# Fitting a helical minibinder to a SpoU-type methyltransferase

How does a small protein grip a surface where greasy side chains lie among charged ones? It has to cover methionines and leucines without stranding the neighbouring arginines away from water or a partner. That is the problem posed by this site on a tRNA/rRNA methyltransferase SpoU type domain-containing protein from Bacteroidota. Every structure here is a prediction, and every verdict on binding is drawn from those predictions with no measurement behind it.

The target sequence, possibly one domain of the protein: MDRQLTHHEINWAEKRFPLIVACDNWRDPRNVGMAFRLADALGVAELWLGGDTPAPPNRKLSRAARQTDQWVPFRQMPDLAAALKQAREDGYTLIGLEITERSKSIYELDLRQWEKLILVVGAESEGVGPEIIPRLDCCAHLPMFGRNTSLNVATALSMALGEIARQWNV

The starting binder, 75 residues long: NDDANIEARKRQIRMLIAYLRENGHKMSEEAIGQYAAILSILLDSLEEESDDEQNKEDVQAMRAEYRAEVRKLRQ

Folding the sequences together gives this model.
Amino acid sequence: MDRQLTHHEINWAEKRFPLIVACDNWRDPRNVGMAFRLADALGVAELWLGGDTPAPPNRKLSRAARQTDQWVPFRQMPDLAAALKQAREDGYTLIGLEITERSKSIYELDLRQWEKLILVVGAESEGVGPEIIPRLDCCAHLPMFGRNTSLNVATALSMALGEIARQWNV
Amino acid sequence: NDDANIEARKRQIRMLIAYLRENGHKMSEEAIGQYAAILSILLDSLEEESDDEQNKEDVQAMRAEYRAEVRKLRQ
Repeated sequence: MDRQLTHHEINWAEKRFPLIVACDNWRDPRNVGMAFRLADALGVAELWLGGDTPAPPNRKLSRAARQTDQWVPFRQMPDLAAALKQAREDGYTLIGLEITERSKSIYELDLRQWEKLILVVGAESEGVGPEIIPRLDCCAHLPMFGRNTSLNVATALSMALGEIARQWNV
Repeated sequence: NDDANIEARKRQIRMLIAYLRENGHKMSEEAIGQYAAILSILLDSLEEESDDEQNKEDVQAMRAEYRAEVRKLRQ
């Protein structure tokens, strides 16, 4: 007997962004919940919850996710650096959301040049871990001009995803 | 709440709304929906983090603005 696919099953089978979002040692489960909401909205292929990043099941996470953690695909990656190495061998471009000496504004990068992408986002205070930085193909930053450049990680992710969506869907 | 952080988020939201207004006629229905979802999430987050009356007014105005753009594009 054939069965009707649910709404989220259809969305993931027809995903529009060959994009993975990797959270590197996030701490606040509410921020992870927001990442789930964003992934659901954009049809992100998968969330990678790296190192000690909180994962479902988690009450604070699920509340912030508005239950999207029930259907958005994710994996726990205790060794995110190893997972990223394998993904690069599988043809993913690895971009870190980080300010470095060589980073470029995400608004100045032509993201359409890459066929599939992993966006790595580090913790608010620590950024992307030192073990992970050397594995990245490049780093992109959000231009900030105020003296306080600290930005909530879920907000940073939403801004980066907004630019990716702008470039890939138009 | 960090004022510089809040203003950066408002700039992002305004940039996305402007992009939708200027380019929405060339976007697929699916892309329009994605922009609307991102705008909704950004505005919800800002509203939850701010008790400031001006920020609440700004959020309400931006929400009405993007919804009007989406409605125009779907006619």

The binder meets the target with its first two helices. Each variant is made from, and compared with, the best design so far, called the parent.

## The edges of the interface

Problem: Binder Glu30, in helix 2, has no steady partner on the target. What does E30D do?

Solution: The mutation is predicted to be harmless, with no gain either, and the parent stays. Asp30 grazes target Val170, while binder Ala31 loses its contact with target Asn169. In this pose, the length of the acid seems to matter little.

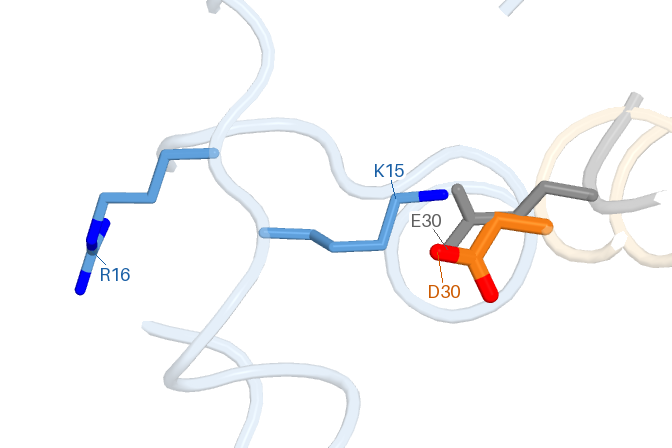
E30D beside target Lys15 and Arg16, with the old side chain gray, the new one orange and target residues blue. The close-ups each come from a single predicted structure, whose polar contacts are dashed; the text follows the consensus of the predictions, so the two can differ.

Problem: Binder Ser50 sits in a loop and makes no lasting target contact. How does S50D fare?

Solution: It performs about as well as the parent in silico and is not kept. Asp50 finds no partner either, and probably leaves its charge in water. Binder Ala31 again slips off target Asn169.

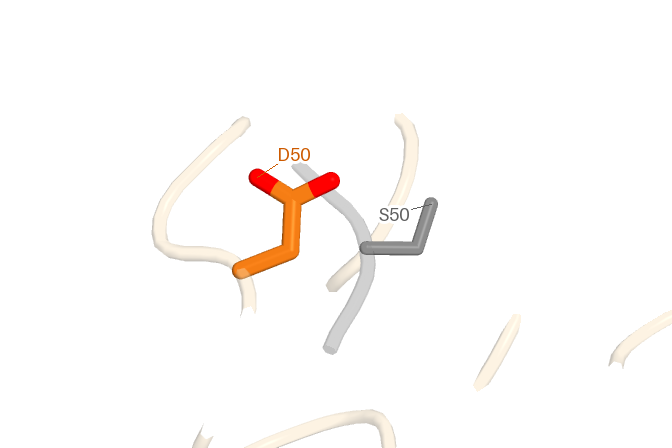
S50D, with no target residue close enough to be drawn.

Problem: Binder Asp2, at the start of helix 1, hydrogen-bonds to target Asn148. What follows from D2T?

Solution: Affinity is expected to stay about the same, so the parent remains. Thr2 has no steady contact, and the pose shifts. Binder Gln12 and Tyr35 lose their hydrogen bonds to the backbone of target Met159 and Arg166, respectively, and Tyr35 leaves target Ala165. These starting contacts appear to be dispensable.

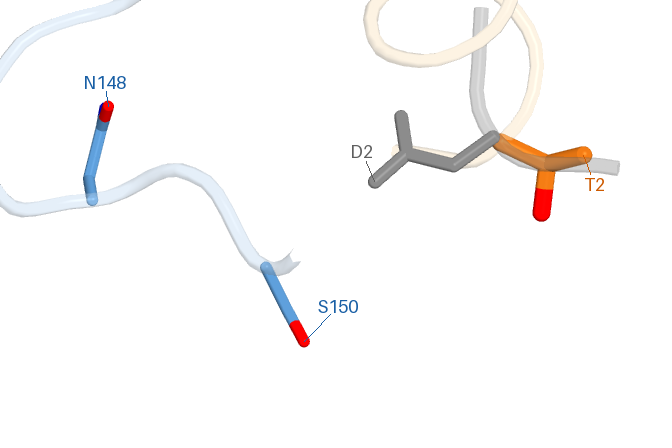
D2T near target Asn148 and Ser150.

## Helix 2 and the target's Arg37

Problem: Binder Asp2 bonds to target Asn148, binder Ala37 rests on target Ala41, and binder Asp44 forms salt bridges with target Arg37 and Arg66. What is the effect of D2Q/A37G/D44Q?

Solution: The combination is expected to reduce affinity and is dropped. It yields no reliable model of the complex. Gln44 lacks the charge for salt bridges and glycine tends to loosen a helix, so either could contribute, but the mutations are not tested separately.

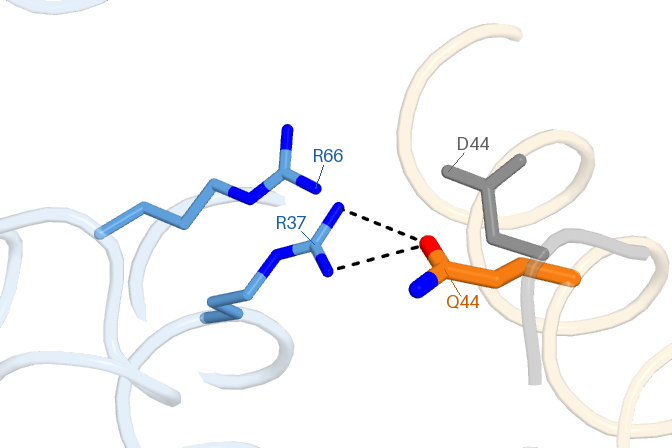
D44Q with target Arg37 and Arg66.

Problem: Binder Ile41 lies against target Arg37 and Leu38. What happens with I41E?

Solution: This is a predicted loss, with no dependable binding pose, and the parent stands. Although an arginine is close by, the isoleucine probably serves to cover nonpolar atoms in its stem and in the leucine. A carboxylate there would give up water for a largely greasy setting.

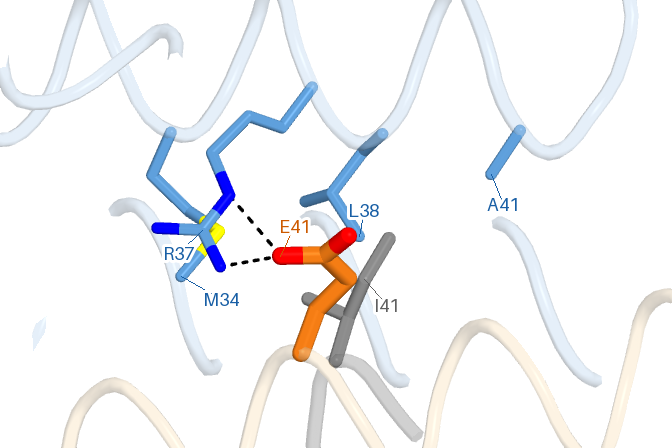
I41E among target Met34, Arg37, Leu38 and Ala41.

## Around the loop between helices 1 and 2

Problem: Binder Met27, in the connecting loop, has no consistent contact with the target. What does M27F change?

Solution: It is predicted to stabilize the complex greatly and becomes the parent. Phe27 lies against target Arg166, and the binder shifts. Binder Arg9 moves from target Thr155 to Asn152, while binder Gln12 leaves target Met159 for Phe145 and Leu151. A flat, rigid ring is a good partner for arginine and may anchor this end, though the rearranged helix 1 could also contribute.

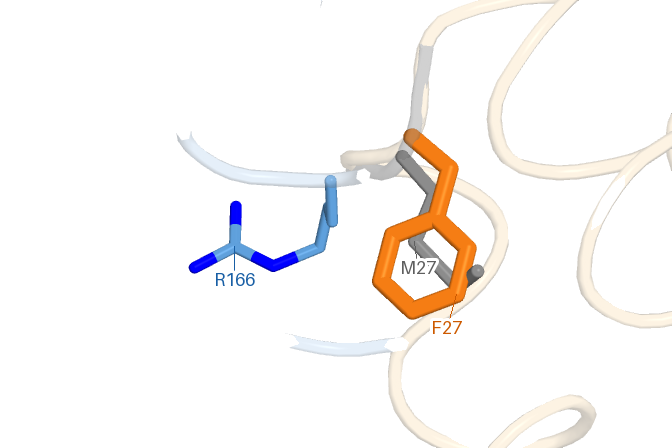
M27F with target Arg166, the old binder laid onto the new pose.

Problem: In this parent, binder Glu30 rests against target Asn169. What does E30D do here?

Solution: This time it underperforms in silico and is set aside. Asp30 only brushes target Asn169. The likely reason is reach: shortening the side chain costs nothing while it has no partner, but matters once the pose gives it one.

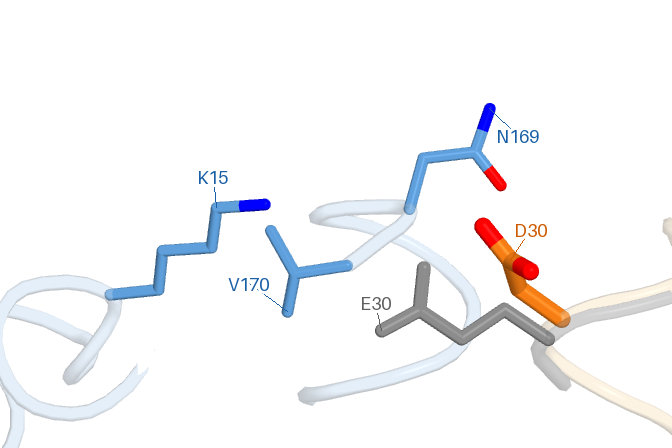
E30D near target Lys15, Asn169 and Val170.

Problem: Binder Phe27 sits on target Arg166. How does F27Y, which adds a hydroxyl, compare?

Solution: A large loss is predicted, so phenylalanine stays. Tyr27 still lies on the arginine, but other contacts disappear: binder Arg9 with target Asn152, binder Ala31 with target Arg166, and binder Tyr35 with target Gly162. The hydroxyl may disturb how the binder seats, although the contacts at position 27 do not explain so large an effect.

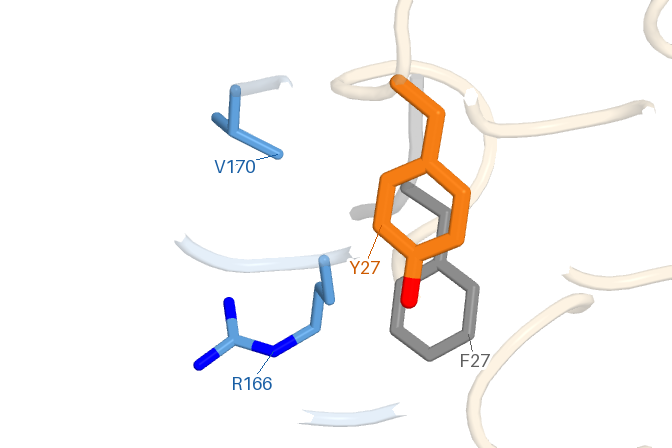
F27Y beside target Arg166 and Val170.

## The contact faces of the two helices

Problem: Binder Gln12, in helix 1, is nestled against target Phe145 and Leu151. What comes of Q12R?

Solution: The mutation is predicted to be very harmful and is discarded. No trustworthy pose emerges. Arginine is longer than glutamine and carries a charge, and this mostly nonpolar spot probably offers it neither room nor a counter-charge.

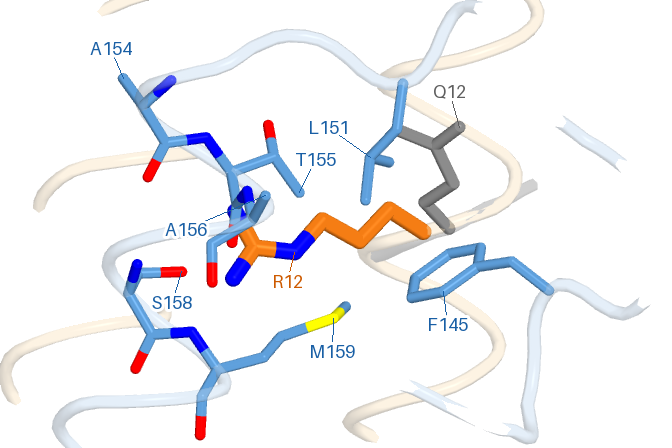
Q12R, laid onto the parent's pose, among target Phe145, Leu151, Ala154, Thr155, Ala156, Ser158 and Met159.

Problem: Binder Phe27 contacts target Arg166, binder Ser28 skims target Asn169, and binder Ile41 covers target Met34, Arg37 and Leu38. How does F27L/S28E/I41L perform?

Solution: It falls far below the parent in silico, without a credible pose, and is not carried forward. Losing the ring at position 27 is a plausible cause. The added charge at 28 or the different branching at 41 could also be responsible.

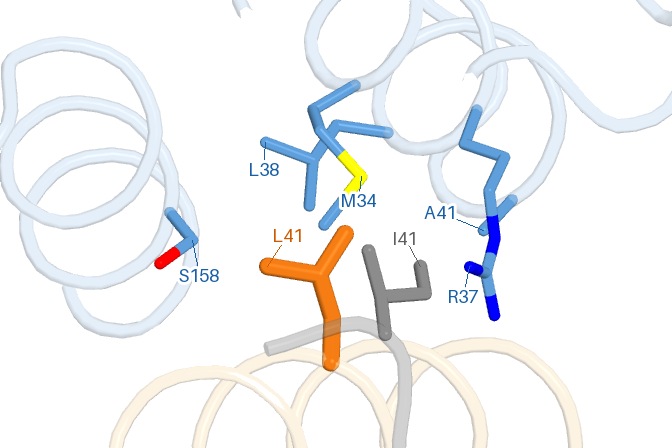
I41L with target Met34, Arg37, Leu38, Ala41 and Ser158.

Problem: Binder Arg9, in helix 1, leans on target Asn152. What is the result of R9M?

Solution: R9M is expected to enhance affinity and gives the new parent. Met9 keeps the same partner. Binder Asn5 gains a hydrogen bond to target Asn152, and binder Ala8 settles on target Ser150 and Leu151. Methionine may preserve the packing of arginine's stem while shedding its bulky, charged tip, letting helix 1 sit more snugly.

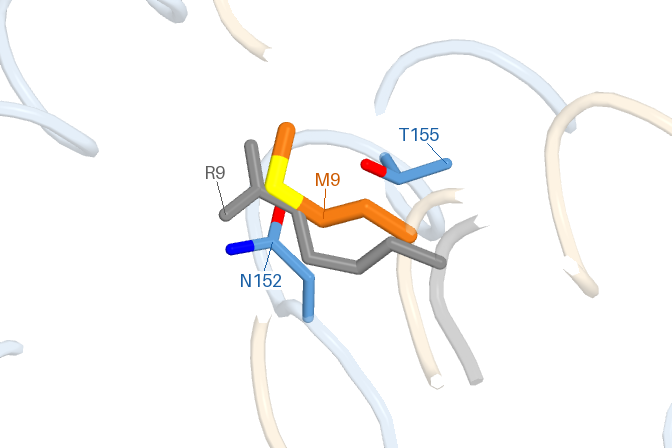
R9M next to target Asn152 and Thr155.

Problem: Binder Ala4 lightly touches target Ser150, binder Ile38 meets target Leu42, and binder Ile41 meets target Arg37 and Leu38. What does A4N/I38W/I41P do?

Solution: It is predicted to destabilize the complex severely, and the parent is retained. The binder has no convincing placement. Proline interrupts a helix's backbone hydrogen bonds, and tryptophan may be too large for position 38, but the blame cannot be assigned to one mutation.

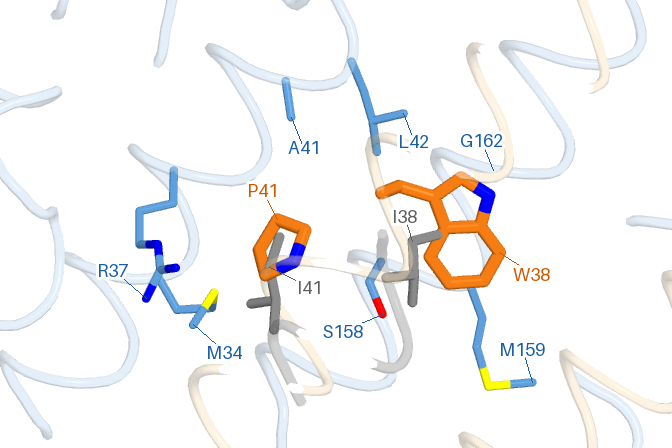
I38W and I41P with target Met34, Arg37, Ala41, Leu42, Ser158, Met159 and Gly162.

Problem: Binder Met9 contacts target Asn152, and binder Gln12 bonds to that residue's backbone while touching target Leu151 and Thr155. Binder Glu30 now just grazes target Asn169. What about M9Q/Q12Y/E30F?

Solution: A steep drop in affinity is expected, and the variant is left behind. Its pose cannot be modelled with confidence. Crowding at position 12 would fit both this result and Q12R, though the other mutations may share the cost.

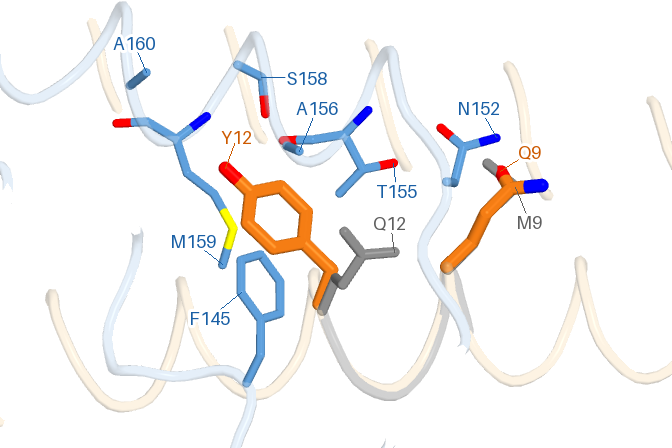
Q12Y and M9Q, laid onto the parent's pose, with target Phe145, Asn152, Thr155, Ala156, Ser158, Met159 and Ala160.

Problem: Binder Tyr19, in helix 1, packs against target Tyr107, and binder Glu49, in helix 2, forms a salt bridge with target Arg30. How does Y19H/E49Q fare?

Solution: The pair outperforms the parent in silico, and both mutations are kept. His19 maintains the contact with target Tyr107. Gln49 makes only glancing contact with target Arg30, which now pairs with binder Asp2. The smaller ring may fit better, or the arginine's new partner may steady helix 1; the variant cannot distinguish these.

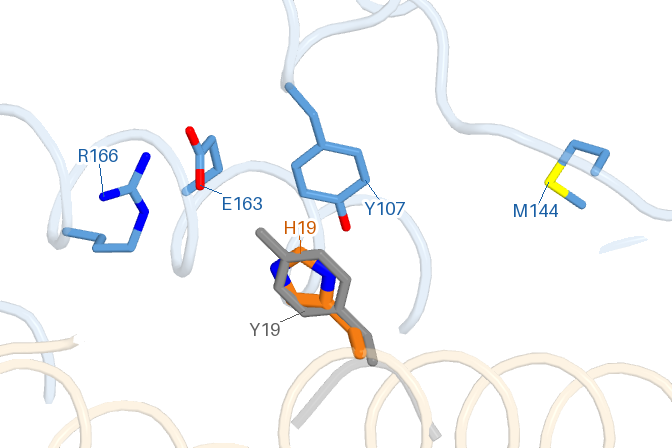
Y19H with target Tyr107, Met144, Glu163 and Arg166.

Problem: Along helix 2, binder Gln34 touches target Leu42, binder Leu42 touches target Thr155 and Ser158, and binder Asp44's neighbour on the next turn, Glu48, pairs with target Arg66. What is the effect of Q34Y/L42V/E48D?

Solution: Together they are predicted to be helpful, and all three are adopted. Tyr34 spreads over target Phe17, Leu42, Ala165 and Asn169, and hydrogen-bonds to that asparagine. Val42 contacts target Met34, Asp48 retains the salt bridge, and binder Ile38 gains target Ser158. The tyrosine's broad coverage is an appealing explanation, but the smaller residues may also help the helix settle.

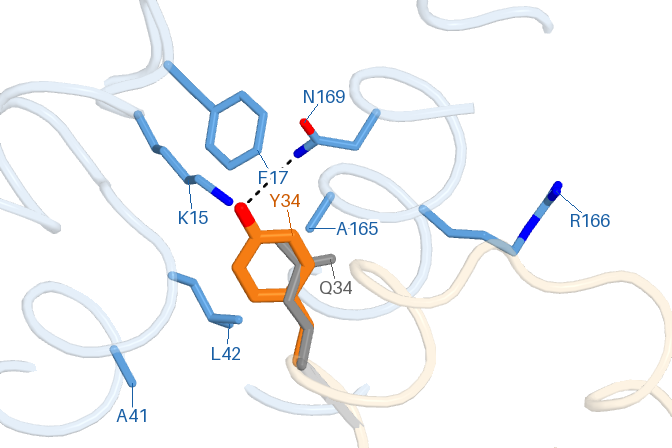
Q34Y with target Lys15, Phe17, Ala41, Leu42, Ala165, Arg166 and Asn169.

## The interface as a whole

This last variant is the best overall. It carries R9M/Y19H/M27F/Q34Y/L42V/E48D/E49Q, has a confidently modelled interface and far outperforms the starting binder in silico.

Its sequence: NDDANIEAMKRQIRMLIAHLRENGHKFSEEAIGYYAAILSIVLDSLEDQSDDEQNKEDVQAMRAEYRAEVRKLRQ

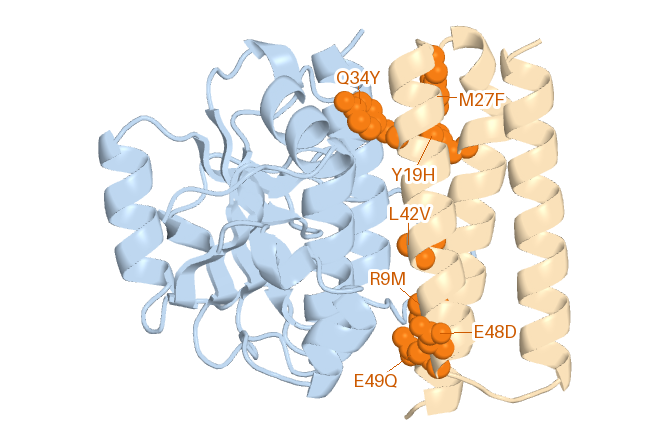
The final complex, with the target pale blue, the binder pale orange and side chains that differ from the start as orange spheres.

So what does this target want? The predictions favor phenylalanine at binder position 27, against target Arg166. On helix 1, they favor methionine over arginine at 9 and a compact, neutral glutamine at 12, which packs on target Leu151, Thr155 and Met159 and bonds to the backbone of Asn152. Binder Met15 and Leu16 extend that nonpolar cover, and His19 meets target Tyr107.

On helix 2, the favored design sets binder Ile38, Ile41 and Val42 against the patch formed by target Met34, Leu38 and Leu42, with binder Tyr34 reaching target Phe17 and Asn169. Acids flank this core: binder Glu30, Asp44 and Asp48 pair with target Lys15, Arg37 and Arg66, respectively. Support for His19, Tyr34, Val42, Asp48 and Gln49 comes only from combined mutations.

The predictions argue against tyrosine at binder position 27, arginine at 12, glutamate at 41 and, once Phe27 is present, a shortened acid at 30. Glycine or proline within helix 2 and large rings at 12 or 38 are also suspect, though they appear only in combinations.